# Side chains at the interface of a minibinder and CheW

Our target is the chemotaxis protein CheW from Sporolactobacillus.

Target sequence: MTIDSEEYSGISVFVGAHEVGLLIKDIQEIIEPVSTFPVPVTDSSLEGLISLRGSVLPVIALKLILHASQSPFTNKDKKYVICAADSKIAALDVDAVGDTFTFDSNQLSDSNYDDQTGIITKQVELSGKTLQILNVSELIQLTSGLNKTTREAIGYSLTN

Starting binder sequence: SEALRIQSAKVAELLDEHKDRVTDPIERALIEDLLQAARALARDPDNPEAQERFRRAFVAVLRRARAVGDRELIDRLDDLVL

A model of the two together, with the target as the first chain:
């Protein structure tokens, strides 16, 4: 009996050998991968752009951001998870989609996961495991910042 | 592809609007070149020669805009492409 079921449910995804969670409130849909358009002068974490119903959105190479090891999944398992946060939208390139899960607010806590990116800020205690939860807003901000840094670096290098 | 057509058309629209506010003649010339490359790419998005011309023209505009301090264009292009 949940008051706000979207805040208290999620789906796991696999990035390399890692399993991370996404909250349902951050997910718009899950689609089969489509061809991407590469964008000039961007970080490698941006695979490119796709069109979805007339809107253009970035595809984020989550494997590169999380420094994930080689995946046990095949290309047929790959999905794009279309996520939105803070009026921004992006497709997350994941190696596979796992199971849905639900939780109470007392199972959600700040994450002590030490990564270099700051995109894992919460975790959920599930039966038998702790699942790290991806902060979609922070992920989109990180990739936007990396792209801007890449453009600035090229300007400096080429100017001199 | 449809994403490339949409995005290159949006770049062309932004540049066409911005060029009237540019005072540096080299930047204006580079903006005109990128505008033409973007329009050509929007018409034939799968053409690899059009894609490469667009990429090179894009880098040239960014380089010049940074050199002359056209932060408005840089910020708008950043927002548009991600």
């Amino acid at each position: 009996m949940t008051i706000d079921s979207e805040e208290y449910s999620g789906i796991s995804v696999f990035v390399g050998a890692h399993e991370v969670g996404l909250l349902i409130k951050d997910i718009q849909e899950i689609i089969e991968p489509v061809s991407t358009f590469p964008v000039p002068v961007t970080d490698s974490s941006l695979e490119g752009l796709i069109s979805l119903r007339g809107s253009v959105l970035p595809v984020i190479a989550l494997k590169l951001i999380l420094h994930a090891s080689q995946s046990p999944f095949t290309n047929k398992d790959k999905k794009y998870v279309i996520c939105a946060a803070d009026s921004k939208i992006a497709a997350l390139d994941v190696d596979a989609v796992g199971d849905t899960f639900t939780f109470d607010s007392n199972q959600l806590s700040d994450s002590n996961y030490d990564d270099q990116t700051g995109i894992i800020t919460k975790q959920v205690e599930l039966s038998g495991k702790t699942l790290q939860i991806l902060n979609v807003s922070e992920l989109i901000q990180l990739t936007s910042g990396l792209n801007k840094t890449t453009r600035e670096a090229i300007g400096y290098s080429l100017t001199n | 592809s449809e994403a490339l057509r949409i995005q290159s058309a949006k770049v062309a629209e932004l540049l066409d609007e911005h060029k009237d506010r540019v005072t540096d003649p080299i930047e204006r010339a580079l903006i005109e070149d990128l505008l033409q490359a973007a329009r050509a790419l929007a018409r034939d998005p799968d053409n690899p020669e059009a894609q490469e011309r667009f990429r090179r023209a894009f880098v040239a505009v960014l380089r010049r805009a940074r050199a002359v301090g056209d932060r408005e264009l840089i910020d708008r292009l950043d927002d548009l492409v991600l």

Every structure and every change in binding here comes from computation, not from measurement.

## Helices 3 and 4 and the binder's N-terminus

We begin with R63E/D78R, which reverses a charge on each of binder helices 3 and 4. The starting design cannot be placed reliably on CheW, so we don't know what either old residue touches. The binder carrying this pair is predicted to underperform the start. Its placement is uncertain too, which leaves no contacts to explain the loss.

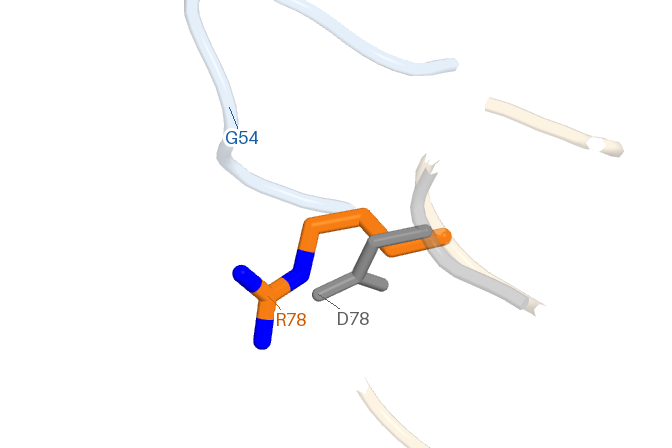
D78R near target G54, with the old binder laid onto the new pose; in the close-ups, old side chains are gray, new ones orange and target residues blue. These views use one predicted model apiece and draw its polar contacts as dashes; only those that persist from model to model count as bonds in the text.

Next, R63F alone trades that arginine, its partners still unknown, for an aromatic ring. In the prediction, this mutant looks like a worse binder than the start. It has no dependable pose, so the cause stays open.

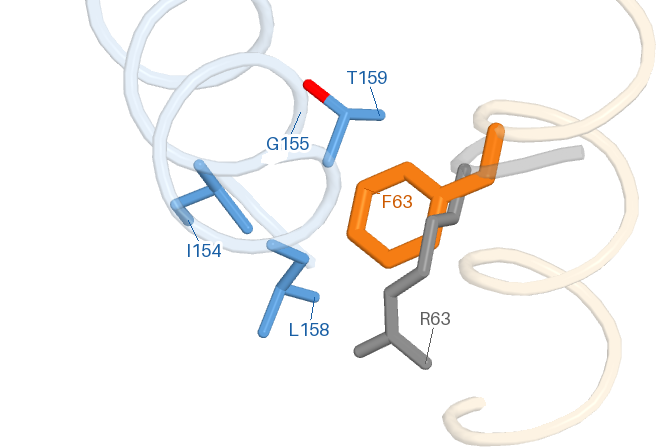
R63F, with target I154, G155, L158 and T159.

D78Q replaces the helix 4 aspartate with a longer, neutral amide. Following this mutation, the modelled complex shows impaired binding relative to the start. The negative charge may be useful, though we have no trustworthy contacts to check that against.

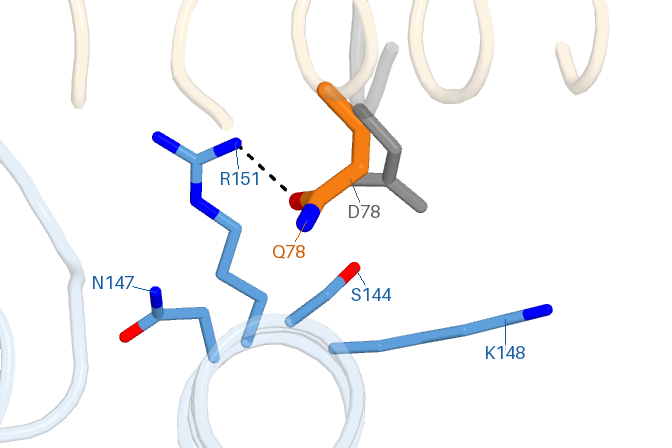
D78Q, with target S144, N147, K148 and R151.

L4V/D78R shortens a leucine on binder helix 1 and makes position 78 positive. The computed verdict, against the start, is destabilizing for binding. The docking remains unsettled, and we cannot divide the effect between the two mutations.

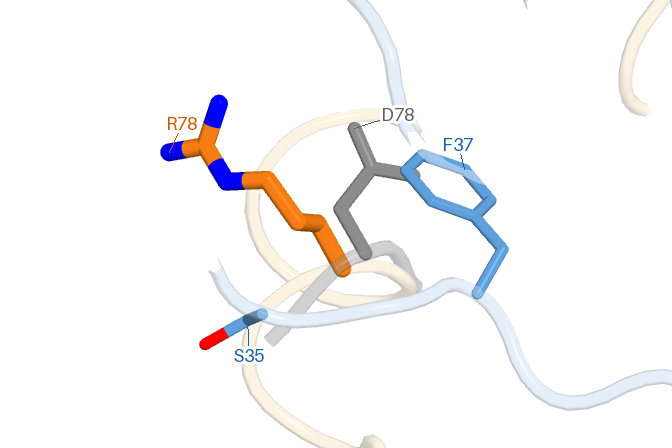
D78R, with target S35 and F37 and the old binder laid onto the new pose.

E2K/D78N removes two acidic side chains from the binder and adds a basic one. With these in place, the modelled binder appears to underperform the start, again without a clear pose. Every mutant lacking D78 has now fared worse, which suggests that the aspartate is worth having.

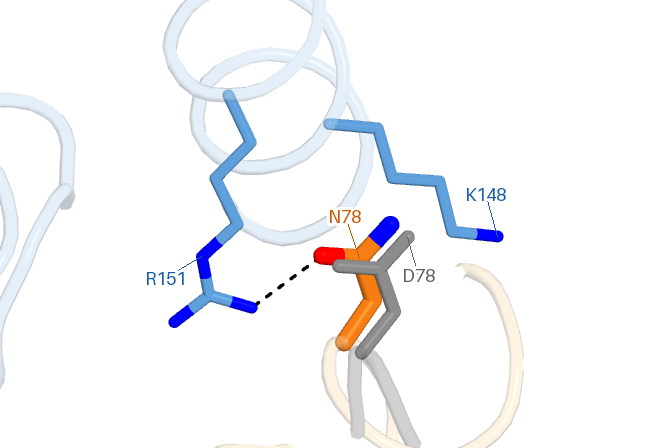
D78N, with target K148 and R151.

L4F keeps position 4 hydrophobic but makes it larger and aromatic. Predicted engagement of the target stays about the same. The ring does not settle the binder's placement, and the start remains the best design so far.

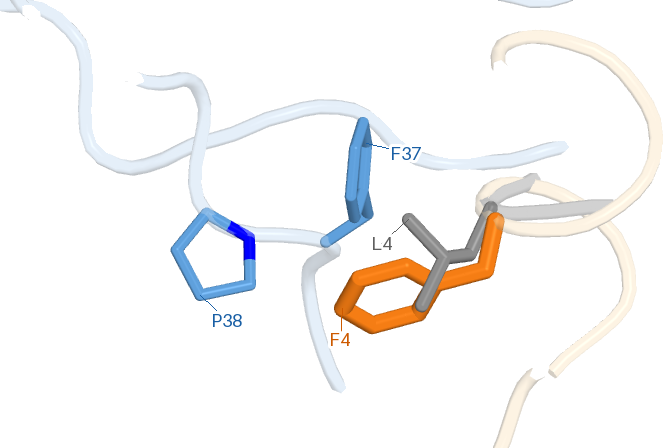
L4F, with target F37 and P38.

## Along helix 3, with helix 1 alongside

F58Y adds a hydroxyl to a ring on binder helix 3, a phenylalanine to which we can assign no contacts. The binder carrying it is predicted to outperform the start by a wide margin. We now have a credible pose, in which Y58 rests against target P40 and R151 and forms a hydrogen bond with that arginine. Either ring could lie against a proline, but only tyrosine has a hydroxyl to offer, and that bond plausibly fixes the binder's orientation. We carry F58Y forward.

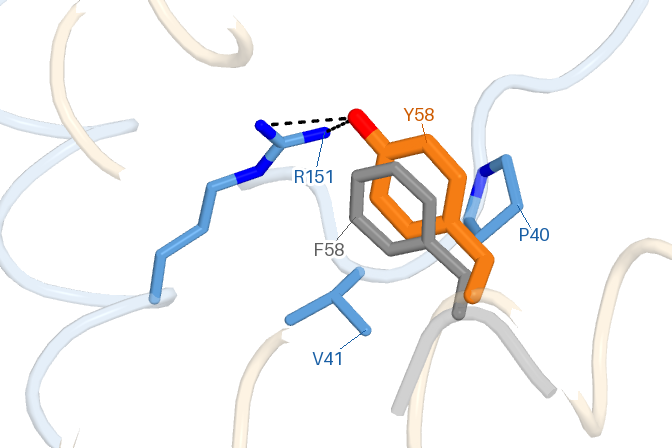
F58Y, with target P40, V41 and R151.

R55G/Y58F alters two binder residues that touch target P40, one of them also the partner of target R151. This mutant looks, by computation, like a far worse binder than the best design so far. The well-defined pose is gone. Losing the hydroxyl may be enough to explain that, although glycine also removes a side chain and tends to loosen a helix.

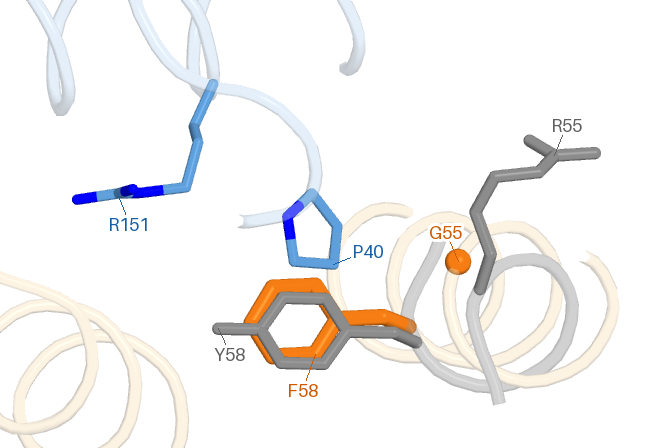
Y58F and R55G, with target P40 and R151.

Now consider I6V/V59M. Binder I6 lies against target G54 and V56, while binder V59 meets target V41 and I154. Following these mutations, the complex shows severely impaired predicted binding compared with the F58Y design. The binder again has no reliable placement. Valine may be too short at one site, or methionine too long at the other; the pair doesn't tell us which.

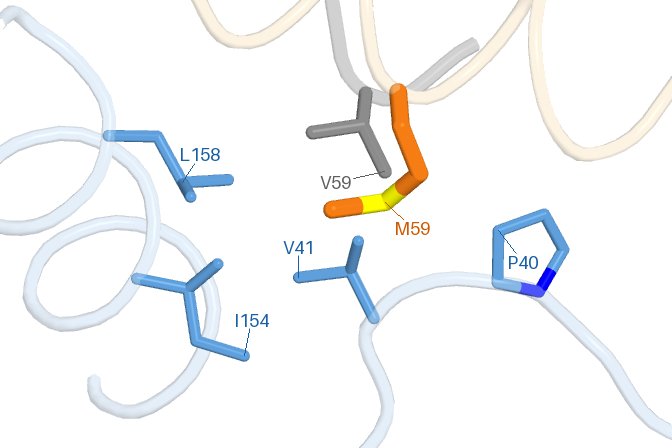
V59M, with target P40, V41, I154 and L158.

R66L replaces a helix 3 arginine that leans on target E152, forms a salt bridge with it and donates a hydrogen bond to its backbone. Against the best design so far, the computed verdict is strongly stabilizing for binding. L66 still touches E152 and also reaches target I154 and G155, while binder L82 gains contact with target I140. An exposed salt bridge often earns little because water competes for both charges, so covering this nonpolar patch is probably the better trade. We keep R66L along with F58Y.

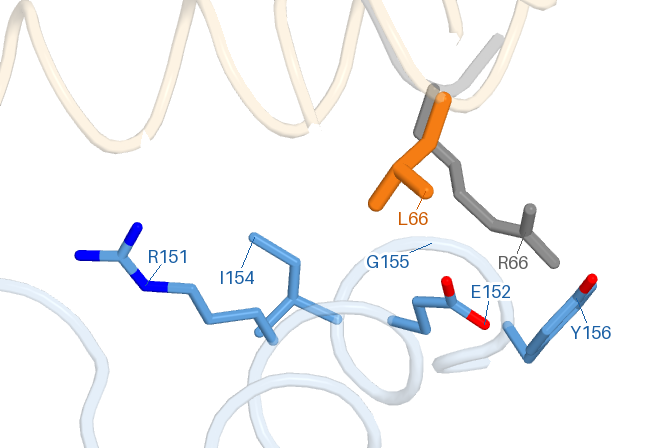
R66L, with target R151, E152, I154, G155 and Y156.

## Helix 1 and the binder's C-terminal end

L4P/L82I changes both ends of the binder. L4 touches target F37. The terminal L82 nestles among target P58, I140, T143 and S144, with a backbone hydrogen bond to S144. With both mutations in place, the modelled binder appears to fall far short of the best design so far. It adopts a different pose: P4 only grazes target G54 and S55, while I82 meets target L46 and bonds through its backbone to target K88. Proline may distort helix 1, and isoleucine's different branching may fit the leucine site poorly, but neither is tested alone.

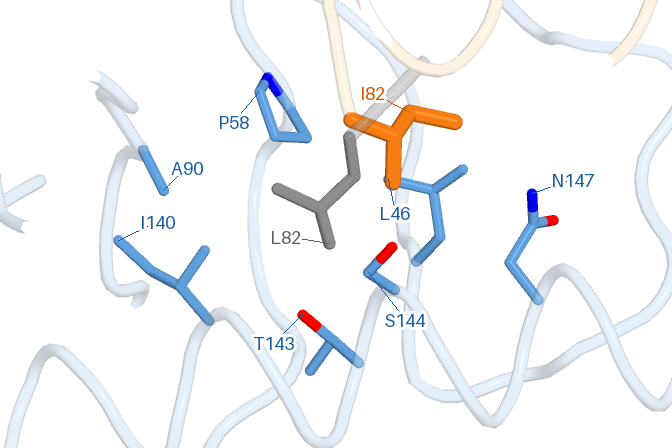
L82I, with target L46, P58, I140, T143 and S144.

Q7Y/K10L makes helix 1 more hydrophobic. Binder Q7 touches target L49, and binder K10 has no consistent partner. Predicted engagement of the target intensifies relative to the best design so far. Y7 spans target V39 and L49, whereas L10 merely brushes target V56. Elsewhere, binder R63 picks up target L158, and binder A3 lets go of target F37. A ring covering two nonpolar side chains is an appealing explanation, though we can't separate its contribution from the leucine's. Both mutations join F58Y/R66L.

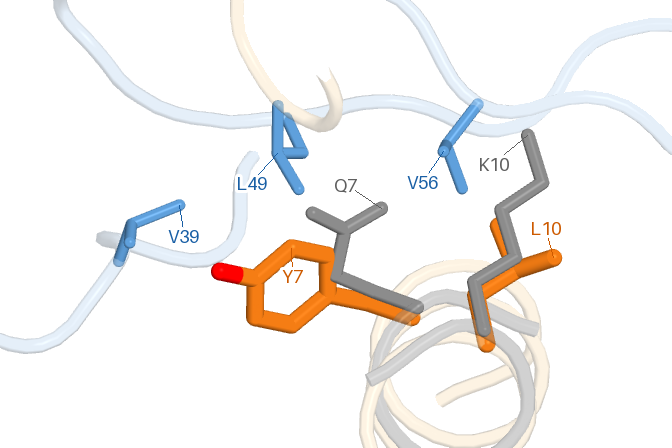
Q7Y and K10L, with target V39, L49 and V56.

A3L enlarges a binder alanine that sits against target I50 and S51. The binder carrying it is expected to underperform the best design so far. Yet L3 keeps those partners and adds target F37, L49 and V56, and binder Y7 also reaches F37. The losses lie elsewhere, as binder E2 leaves target S51 and binder F54 leaves target P40. Perhaps the larger side chain acts as a wedge, gaining local contact while disturbing how the rest of the binder sits.

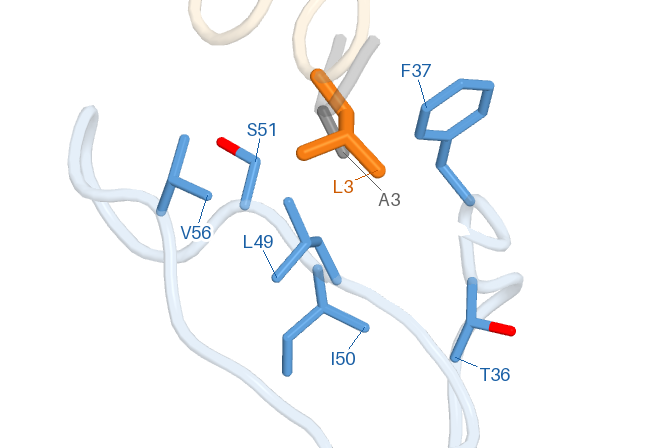
A3L, with target F37, L49, I50, S51 and V56.

I6V/D78A trims two binder side chains. I6 contacts target G54 and V56, and D78 lies against target K148 while forming a salt bridge with target R151. In the model, this mutant looks like a worse binder than the best design so far. V6 retains only V56, and A78 scarcely reaches R151. Binder Y58 also loses its hold on R151, hydrogen bond included, and binder L66 loses target I154. New contacts from binder V81 to target L49, and from the binder's L82 backbone to target N147, apparently don't compensate. D78 may help position R151 for the tyrosine, which would fit the poor showing of every replacement at 78, but I6V could share the blame.

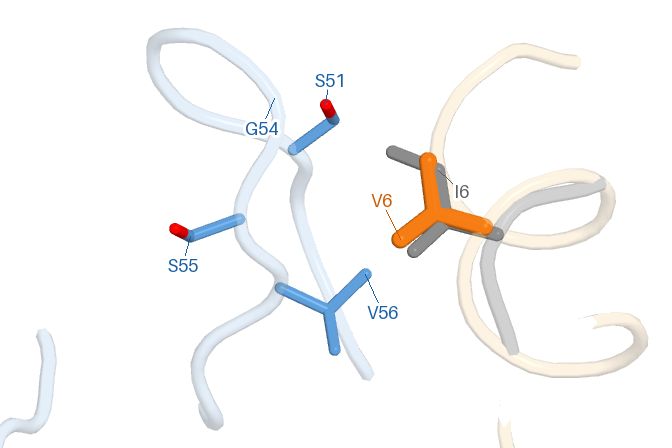
I6V, with target S51, G54, S55 and V56.

## Facing target P40, V41 and S51

In R55M/L62W, the old binder arginine touches target P40, and the old leucine fits among target V41, R151 and I154. Following these mutations, the computed complex shows weaker binding than the best design so far. M55 contacts target P38 and P40. W62 keeps V41 and R151 and bonds to the R151 backbone, but gives up I154. Binder Y58 trades its packing against R151 for V41, binder Y7 loses target V39, and binder R63 loses I154. The bulky indole may be displacing its neighbours, although methionine's share is unknown.

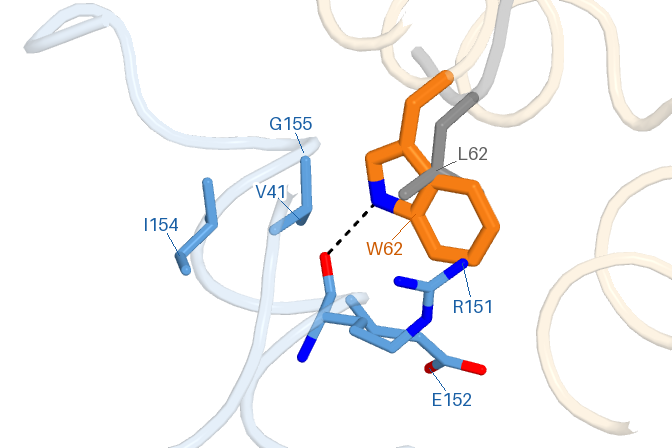
L62W, with target V41, R151, E152, I154 and G155.

V59M/L62Y puts a different ring in place of that leucine and lengthens binder V59, which at this stage only skims target V41 and I154. The predicted verdict is strongly destabilizing for binding, relative to the best design so far. M59 touches only V41, and Y62 only target R151. Binder R55 comes away from target P40, and binder Y58 loses both its packing and its hydrogen bond with R151. Binder S1 and D78 gain packing against target F37 and R151 respectively, but binder R71 ends up near the like charge of target K148. Both mutants with a ring at 62 suggest that this site has little room to spare.

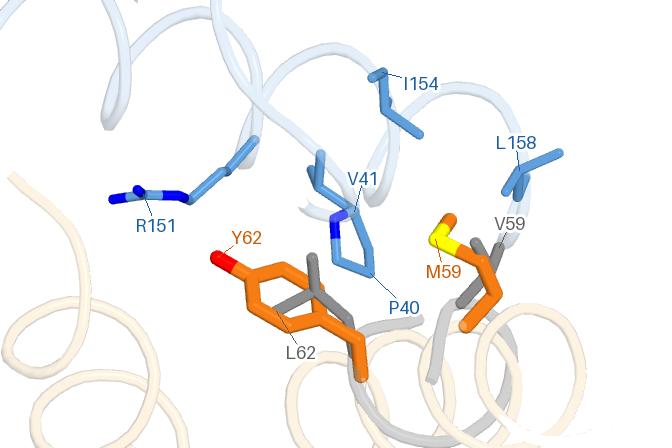
L62Y and V59M, with target P40, V41, R151, I154 and L158.

E2D shortens a binder glutamate that rests against target S51, while preserving its charge. With E2D in place, the binder appears in the prediction to roughly match the best design so far. D2 makes only glancing contact with S51, and binder R63 loses target L158, so neither contact seems decisive. We stay with glutamate.

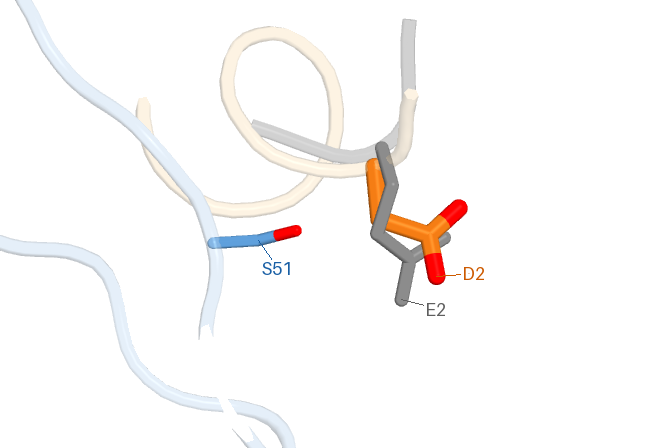
E2D, with target S51.

## The interface as a whole

The best design overall is Q7Y/K10L/F58Y/R66L. It is predicted to bind far better than the start, and its interface is modelled with confidence.

Final binder sequence: SEALRIYSALVAELLDEHKDRVTDPIERALIEDLLQAARALARDPDNPEAQERFRRAYVAVLRRALAVGDRELIDRLDDLVL

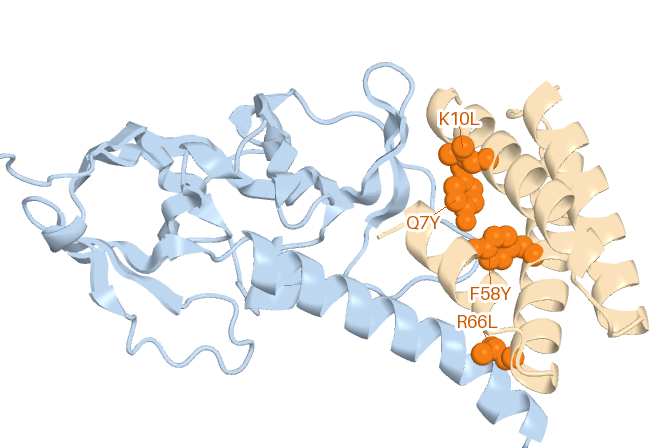
The whole final complex, with the target pale blue, the binder pale orange and the side chains that differ from the start as orange spheres.

So what does CheW want from a binder? On helix 3, the predictions favor tyrosine at 58, lying against target P40 and hydrogen bonding to target R151, and leucine at 66, covering target E152 and I154. These are the firmest lessons, because each comes from a single mutation. They also favor keeping leucine at 62, among target V41, R151 and I154, and aspartate at 78 on helix 4, as a charge partner for R151.

On helix 1, the predictions favor a small residue at 3 against target I50 and S51, isoleucine at 6 by target V56, and tyrosine at 7 over target V39 and L49, accompanied by leucine at 10. Position 2 accepts either acid. Leucine at 4 covers target F37, and at the binder's far end, leucine at 82 occupies the largely nonpolar site formed by target L46, P58, I140, T143 and S144.

The predictions argue against extra bulk at 3 and against giving up D78 or R63, whose long side chain finishes beside target I154 and L158. More tentatively, since these come only in pairs, they disfavor rings at 62, methionine at 59, valine at 6, isoleucine at 82, and proline or glycine in the contacting helices. Across this surface, they favor side chains that cover the nonpolar patches while leaving binder Y58 and D78 together on target R151.